# Tuning a nanobody against a HicA toxin

The target is a HicA-family addiction module toxin from Burkholderiaceae.

Target sequence: MSKHFSSDKDMHAAIASLVRDGWTHQTKGRGKHPKVIAPNGRAMSYPLTPSDWRAVRNLRRDAARLAALPRGKSRQG

Starting nanobody, numbered sequentially along the chain: AVQLQASGGGFVQPGGSLRLSCAASGFTFSDYTMGWFRQAPGKEREFVSAIIVYRGITYYADSVKGRFTISRDNSKNTVYLQMNSLRAEDTATYYCAARDAGFSYDAEDYDYWGQGTQVTVSS

The predicted pose of the binder on its target:
């Protein structure tokens, strides 16, 4: 059974594709924005209900760039 | 080496304004996302605002929308946080941070951090 990633059909499909490619989906509880974590440990937020039609395109471009980076330290001090 | 230098903090009365600056070096500024976080004593570091420099897209925490404005000057490798209508609850150490791609609300997802600058809003 597939998870529900977004009420927006295009955003849902984009997140589902990332999960199939080995990304981890993380939901941070009520009122928090979800995020996706690349196999290299780097993460980004995405909107549950994007208000801008470009949001999915921007997400895909940022995800591709993030995944291409060296494994991140993933922490700030 | 990557360096972020935050400045512009100070003491201000409620309703006043301050402008914070974060000068960046050691990376291609226009390729990054820059963010501001803040931390009050006894509280966790919280998201304030961010700008995806390569797109000019901005984000704000709900508590600061309409009062704070983030902007950039690519010629100076600097982001600014204009803070208007300041309140006592805005008192905190403000930190500038940077990350490679995309946006995140979570401090743990930012790779580079500056030293903080203190903002104190008091009557």
């Amino acid at each position: 059974m597939s998870k529900h990633f977004s009420s927006d059909k295009d955003m849902h499909a984009a997140i589902a594709s990332l999960v199939r490619d080995g990304w981890t989906h993380q939901t941070k509880g009520r009122g928090k924005h979800p995020k996706v974590i690349a196999p290299n440990g780097r993460a980004m937020s995405y909107p549950l209900t994007p208000s801008d039609w470009r949001a999915v395109r921007n997400l895909r471009r940022d995800a591709a760039r993030l995944a291409a980076l060296p494994r991140g330290k993933s922490r700030q001090g | 080496a990557v360096q972020l230098q935050a400045s512009g903090g100070g003491f201000v009365q409620p309703g006043g304004s301050l402008r914070l600056s974060c000068a960046a070096s050691g990376f291609t500024f226009s390729d990054y996302t820059m963010g501001w976080f803040r931390q009050a004593p006894g509280k966790e570091r919280e998201f304030v605002s961010a700008i995806i420099v390569y797109r000019g897209i901005t984000y704000y925490a709900d508590s600061v929308k309409g009062r704070f404005t983030i902007s950039r000057d690519n010629s100076k490798n600097t982001v600014y946080l204009q803070m208007n209508s300041l309140r006592a609850e805005d008192t905190a150490t403000y930190y500038c941070a940077a990350r490679d791609a995309g946006f995140s609300y979570d401090a743990e997802d930012y790779d580079y951090w500056g030293q903080g600058t203190q903002v104190t809003v008091s009557s």

Every structure and binding effect described here is a computational prediction, not a measurement.

## The target's S45 strand and neighboring helix

F103H, in the nanobody's CDR3 loop, is predicted to improve binding. Phenylalanine rests against target S45, and their backbones share a hydrogen bond. The smaller, more polar histidine keeps that bond but gives up the packing, while binder Y105 loses its backbone hydrogen bond to S45. These contacts don't explain the gain. The mutant becomes the parent, the design on which further mutations are made.

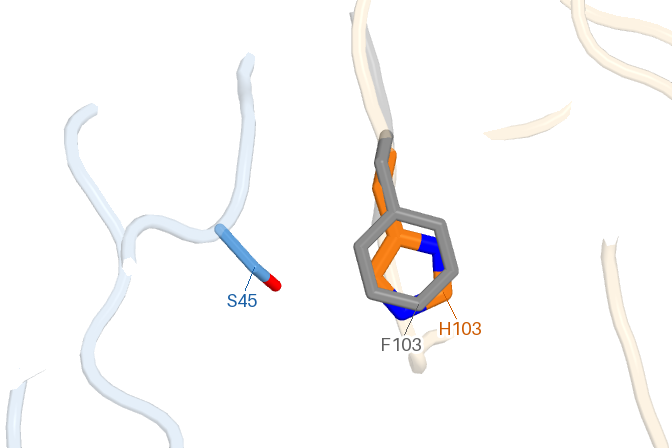
F103H beside target S45, with the old side chain in gray, the new one in orange and the target in blue. Throughout, dashed lines are the polar contacts of just the one model drawn; a bond that most other predictions lack is treated as absent in the text.

R55D/D100G is computed to be unfavorable, so the parent stays. In CDR2, aspartate keeps R55's hydrogen bond to target N58 but loses the packing there and the salt bridge to target D62. In CDR3, glycine drops D100's salt bridge to target R42 and only grazes L69. Backbone hydrogen bonds from binder positions 31 and 100 to target R65 also disappear. Either mutation could be responsible.

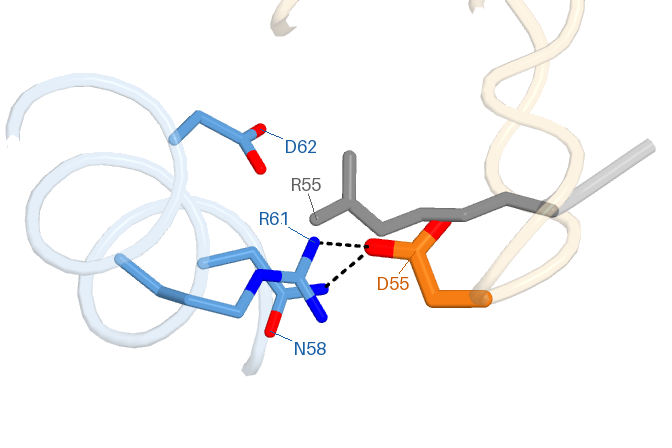
R55D with target N58, R61 and D62.

Y105Q is predicted to impair binding severely and is dropped. The CDR3 tyrosine lies against target H33 and S45. Glutamine still leans on H33 and adds hydrogen bonds, to the H33 backbone and from its own backbone to S45, but no longer packs against S45. A broad aromatic ring seems to be worth more here than extra polar contacts.

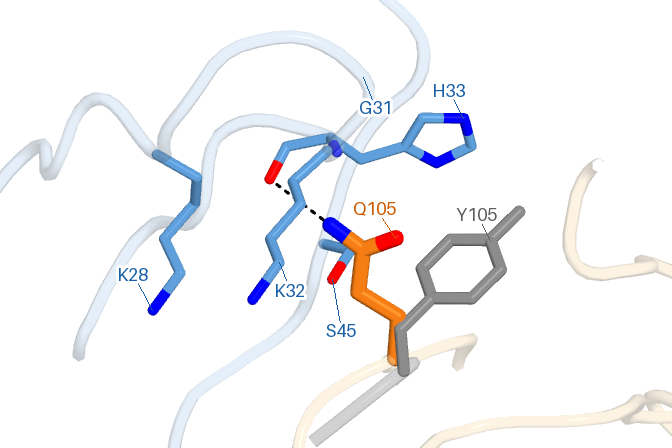
Y105Q with target K32, H33 and S45.

For H103R/S104V, the computed effect is strongly unfavorable. In the parent, H103 pairs with the backbone of target S45, and S104 just brushes that residue. The mutant cannot be placed reliably on the target and is discarded. A long cation near target K35, or a branched valine beside the backbone pairing, might disturb the loop.

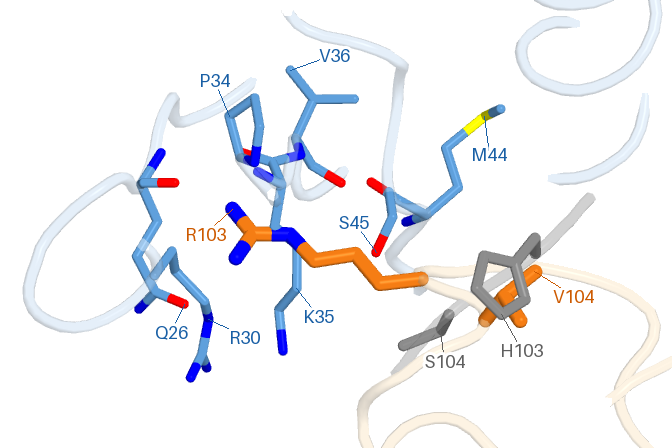
H103R/S104V laid onto the parent's pose, near target K35, M44 and S45.

Y32R/S104G is predicted to impair binding and is not kept. Position 32, in CDR1, makes no lasting target contact as either residue, and position 104 only skims target S45 before and after. The contacts offer no explanation, though glycine could loosen CDR3.

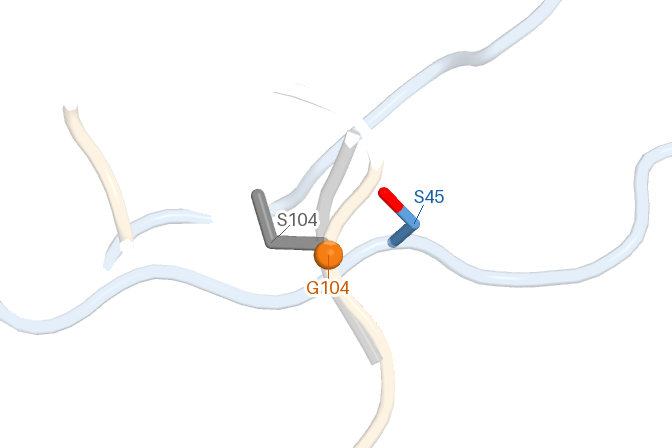
S104G next to target S45.

## CDR3 between target R65 and K35

D100W is computed to be highly unfavorable, and the parent stands. Aspartate forms a salt bridge with target R42, touches L69 and hydrogen-bonds to R65 through its backbone. Tryptophan loses the bridge, spreads over target R65, L66 and L69, and bonds to the R65 backbone. Binder Y105 also regains its backbone bond to target S45, and binder E108 pairs with target K28. Added contacts evidently need not mean better predicted binding.

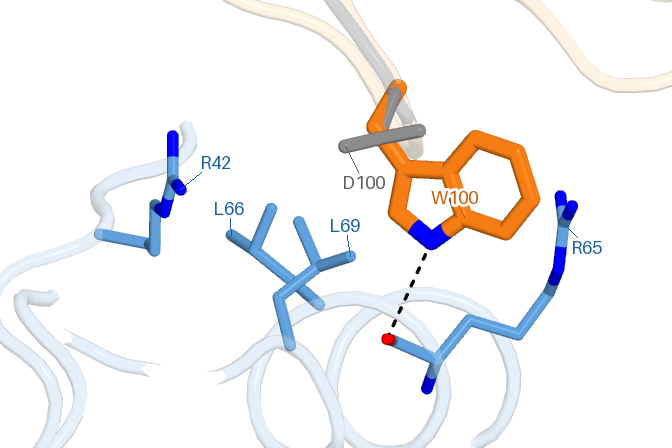
D100W among target R42, R65, L66 and L69.

With D100E/D109Q, predicted binding is greatly impaired. Glutamate lengthens the acid that pairs with target R42, while glutamine removes the charge that D109, further along CDR3, offers to target K35. No dependable bound structure emerges to show which matters more, and neither mutation is kept.

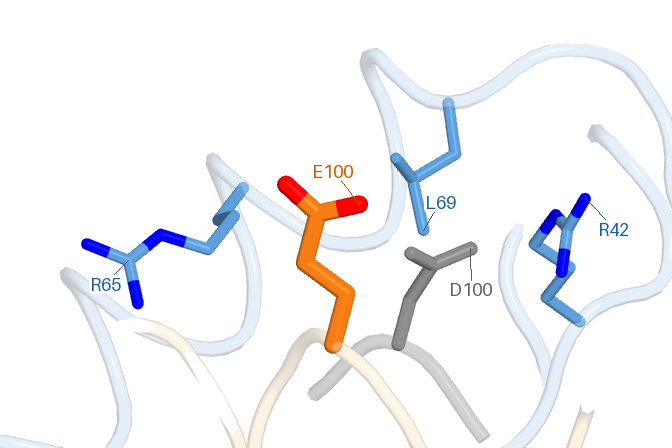
D100E with target R42, R65 and L69.

H103Y/D109Y is computed to be very unfavorable and is set aside. One tyrosine enlarges the residue paired with the backbone of target S45, and the other replaces an acid that nestles against target K35. The binding geometry becomes uncertain. Losing the charge pair is a plausible cause, although this mutant doesn't isolate it.

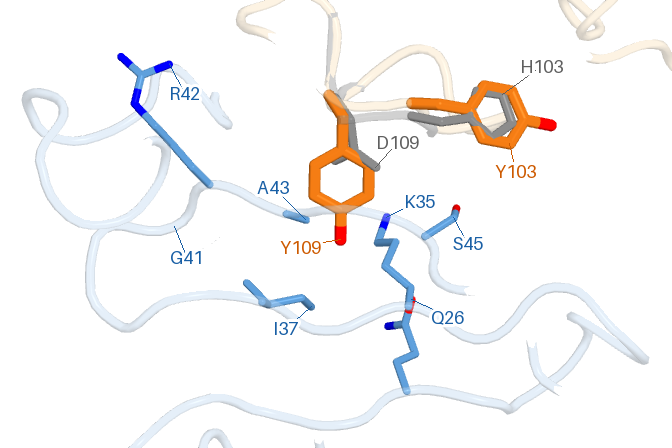
H103Y/D109Y superimposed on the parent's pose, with target K35, R42 and S45.

R99K/A101N is predicted to impair binding sharply, so the parent remains. In CDR3, R99 hydrogen-bonds to the backbone of target A43, and A101 tucks against R65 and L66 on the target helix. Lysine keeps the charge but lacks arginine's reach and flat bonding group, and asparagine is larger and more polar than alanine. Either might spoil the fit, but the mutant has no trustworthy placement to inspect.

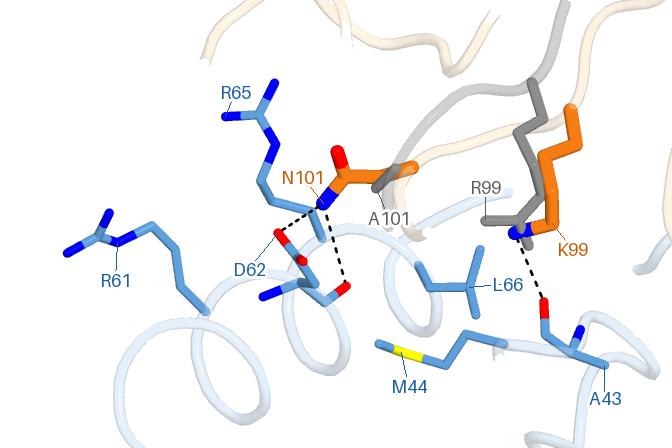
R99K/A101N with target A43, R65 and L66.

The computed effect of D109R is strongly unfavorable, and it is rejected. An acid paired with target K35 becomes a base, and the nanobody no longer settles into a clear position. Repulsion where there had been attraction is the likely reason.

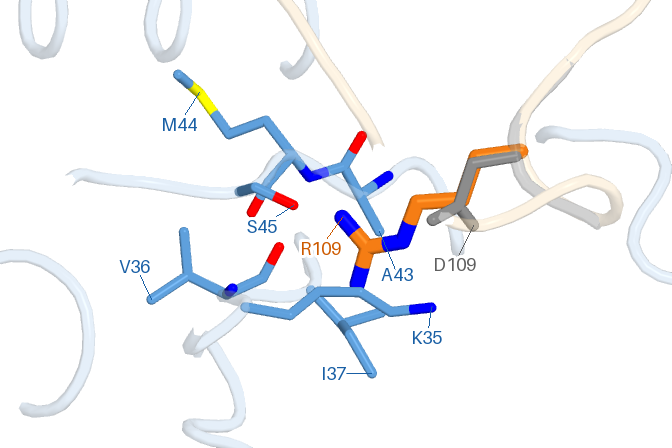
D109R laid onto the parent's pose, near target K35, I37 and A43.

Y105N/D109E is predicted to impair binding greatly and goes no further. Asparagine removes the ring that covers target H33 and S45, while glutamate keeps the charge facing K35 on a longer arm. The modelled complex is too uncertain to read. Given Y105Q, losing the ring could be enough, so glutamate's own effect remains unknown.

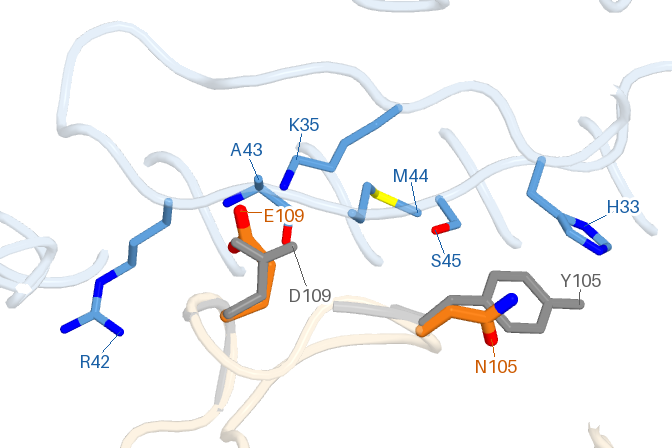
Y105N/D109E overlaid on the parent's pose, with target H33, K35 and S45.

## Along the helix at target D62 and R65

D31R/R55G is computed to be heavily unfavorable and is dropped. In CDR1, position 31 keeps its backbone hydrogen bond to target R65 but now brings a positive charge close to it. Glycine abandons R55's contacts with target N58 and D62, leaving a faint touch on target R54. Binder Y54 loses its hydrogen bond to target D62 and gains packing against R61, and binder D100 loses its bridge to target R42. Both repulsion and the lost helix contacts may contribute.

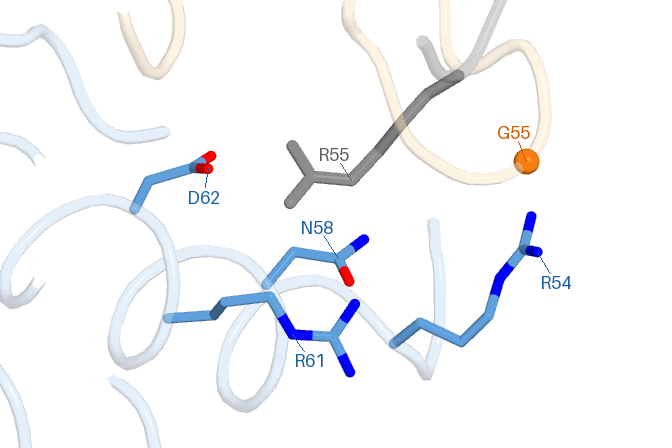
R55G with target R54, N58, R61 and D62.

D31S/D100H is predicted to improve binding, and both mutations join F103H in the new parent. Serine preserves the backbone bond to target R65. Histidine keeps its own backbone bond to R65 and the packing against target L69, but gives up the R42 salt bridge, which therefore appears dispensable. Binder E108 gains a salt bridge to target R75. That may help, though neither mutation can be credited alone.

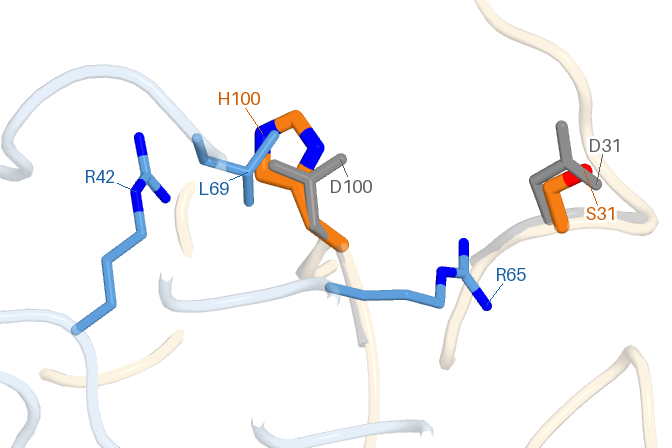
D31S/D100H with target R42, R65 and L69.

For Y54D/A101W, the prediction is severely impaired binding, and the parent is retained. In CDR2, Y54 hydrogen-bonds to target D62 and lies against D62 and R65; aspartate trades this for a salt bridge to R65. Tryptophan touches target R65 and L66 as alanine does, but binder S31 and H100 lose their backbone bonds to R65. Its bulk may be prying the loops off the helix.

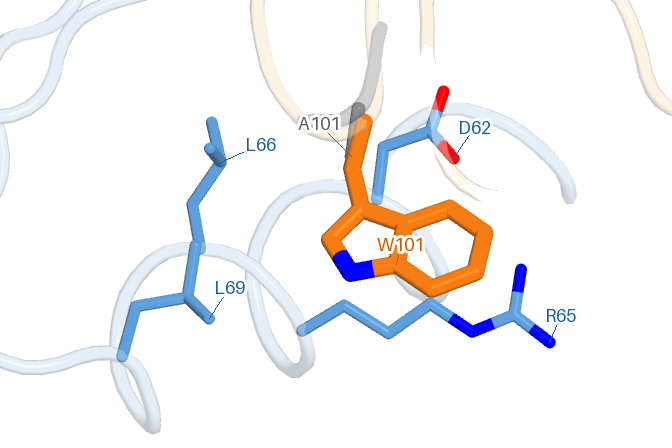
A101W beside target D62, R65, L66 and L69.

## The CDR3 acids facing target K35, R42 and R75

D109Q alone is computed to be strongly unfavorable and is not adopted. In this parent, D109 forms salt bridges with target K35 and R75. Glutamine finds no stable partner, the nanobody shifts, and neighboring E108 loses its bridges to the same residues. The aspartate appears to anchor this stretch of CDR3.

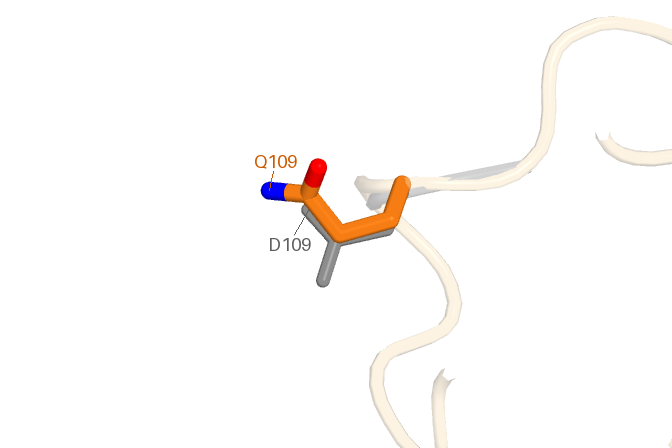
D109Q, with the parent laid onto the mutant's pose and no target residue close enough to draw.

D111Y is predicted to impair binding by a wide margin and is discarded. D111, near the end of CDR3, pairs with target R42, and with neutral, bulky tyrosine there is no convincing bound arrangement. R42 may need this acidic partner, especially now that position 100 no longer supplies one.

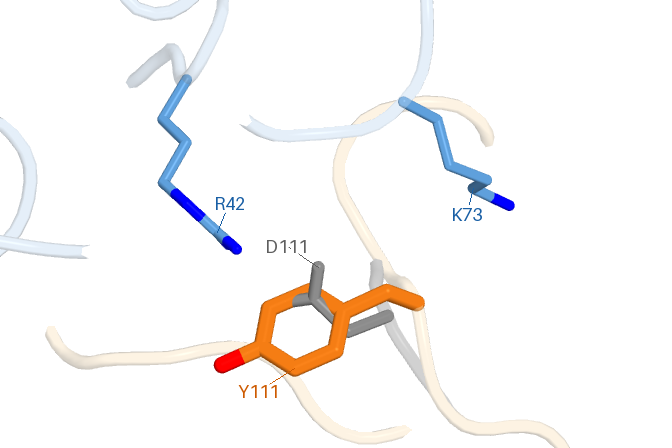
D111Y laid onto the parent's pose, with target R42 and K73.

D106F is computed to be highly unfavorable, leaving the parent unchanged. Phenylalanine cannot reproduce D106's salt bridge to target K35, and the mutant's position on the target is unresolved. Binder E108 and D109 apparently cannot compensate, although the ring's bulk may also play a part.

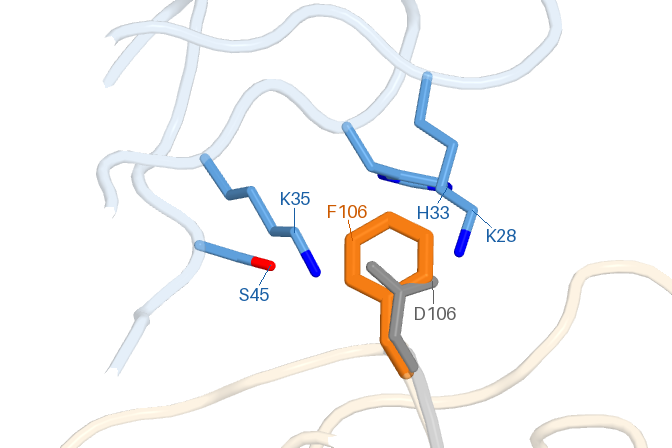
D106F overlaid on the parent's pose, near target K28, H33, K35 and S45.

## The whole interface

The best design overall is D31S/D100H/F103H, which has a confidently modelled interface and is predicted to bind better than the starting nanobody.

Final sequence: AVQLQASGGGFVQPGGSLRLSCAASGFTFSSYTMGWFRQAPGKEREFVSAIIVYRGITYYADSVKGRFTISRDNSKNTVYLQMNSLRAEDTATYYCAARHAGHSYDAEDYDYWGQGTQVTVSS

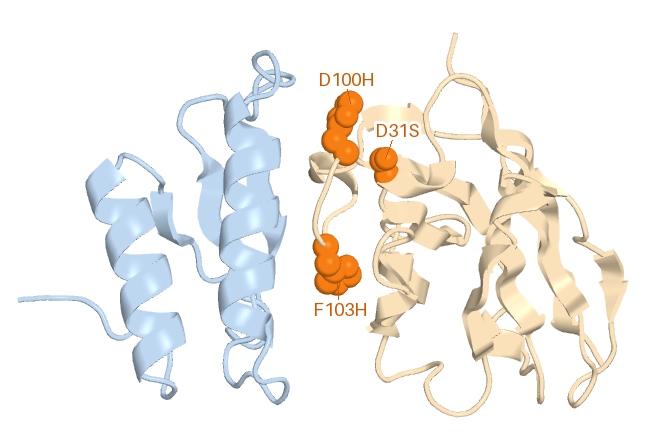
The final complex, with the target in pale blue, the binder in pale orange and the D31S/D100H/F103H side chains as orange spheres.

Against this target, the predictions favor an acidic CDR3 stretch facing basic side chains: binder D106, E108 and D109 around target K35, the latter two also reaching R75, and binder D111 at target R42. Single mutations support keeping the aspartates at 106, 109 and 111, as well as the aromatic Y105 against target H33 and S45.

Along the target strand, they favor histidine over phenylalanine at binder position 103, with its backbone paired to S45. Paired mutations suggest, less firmly, keeping binder R99 for the target's A43 backbone, Y54 and R55 for the helix around target D62, and a small A101 against target R65 and L66. Binder positions 31 and 100 hold R65 through their backbones and need not be acidic, as serine and histidine together are favored there.

The predictions argue against neutralizing or reversing the aspartates at 106, 109 and 111, trading the Y105 ring for an amide, or pressing tryptophan against the helix, even when the change adds contacts.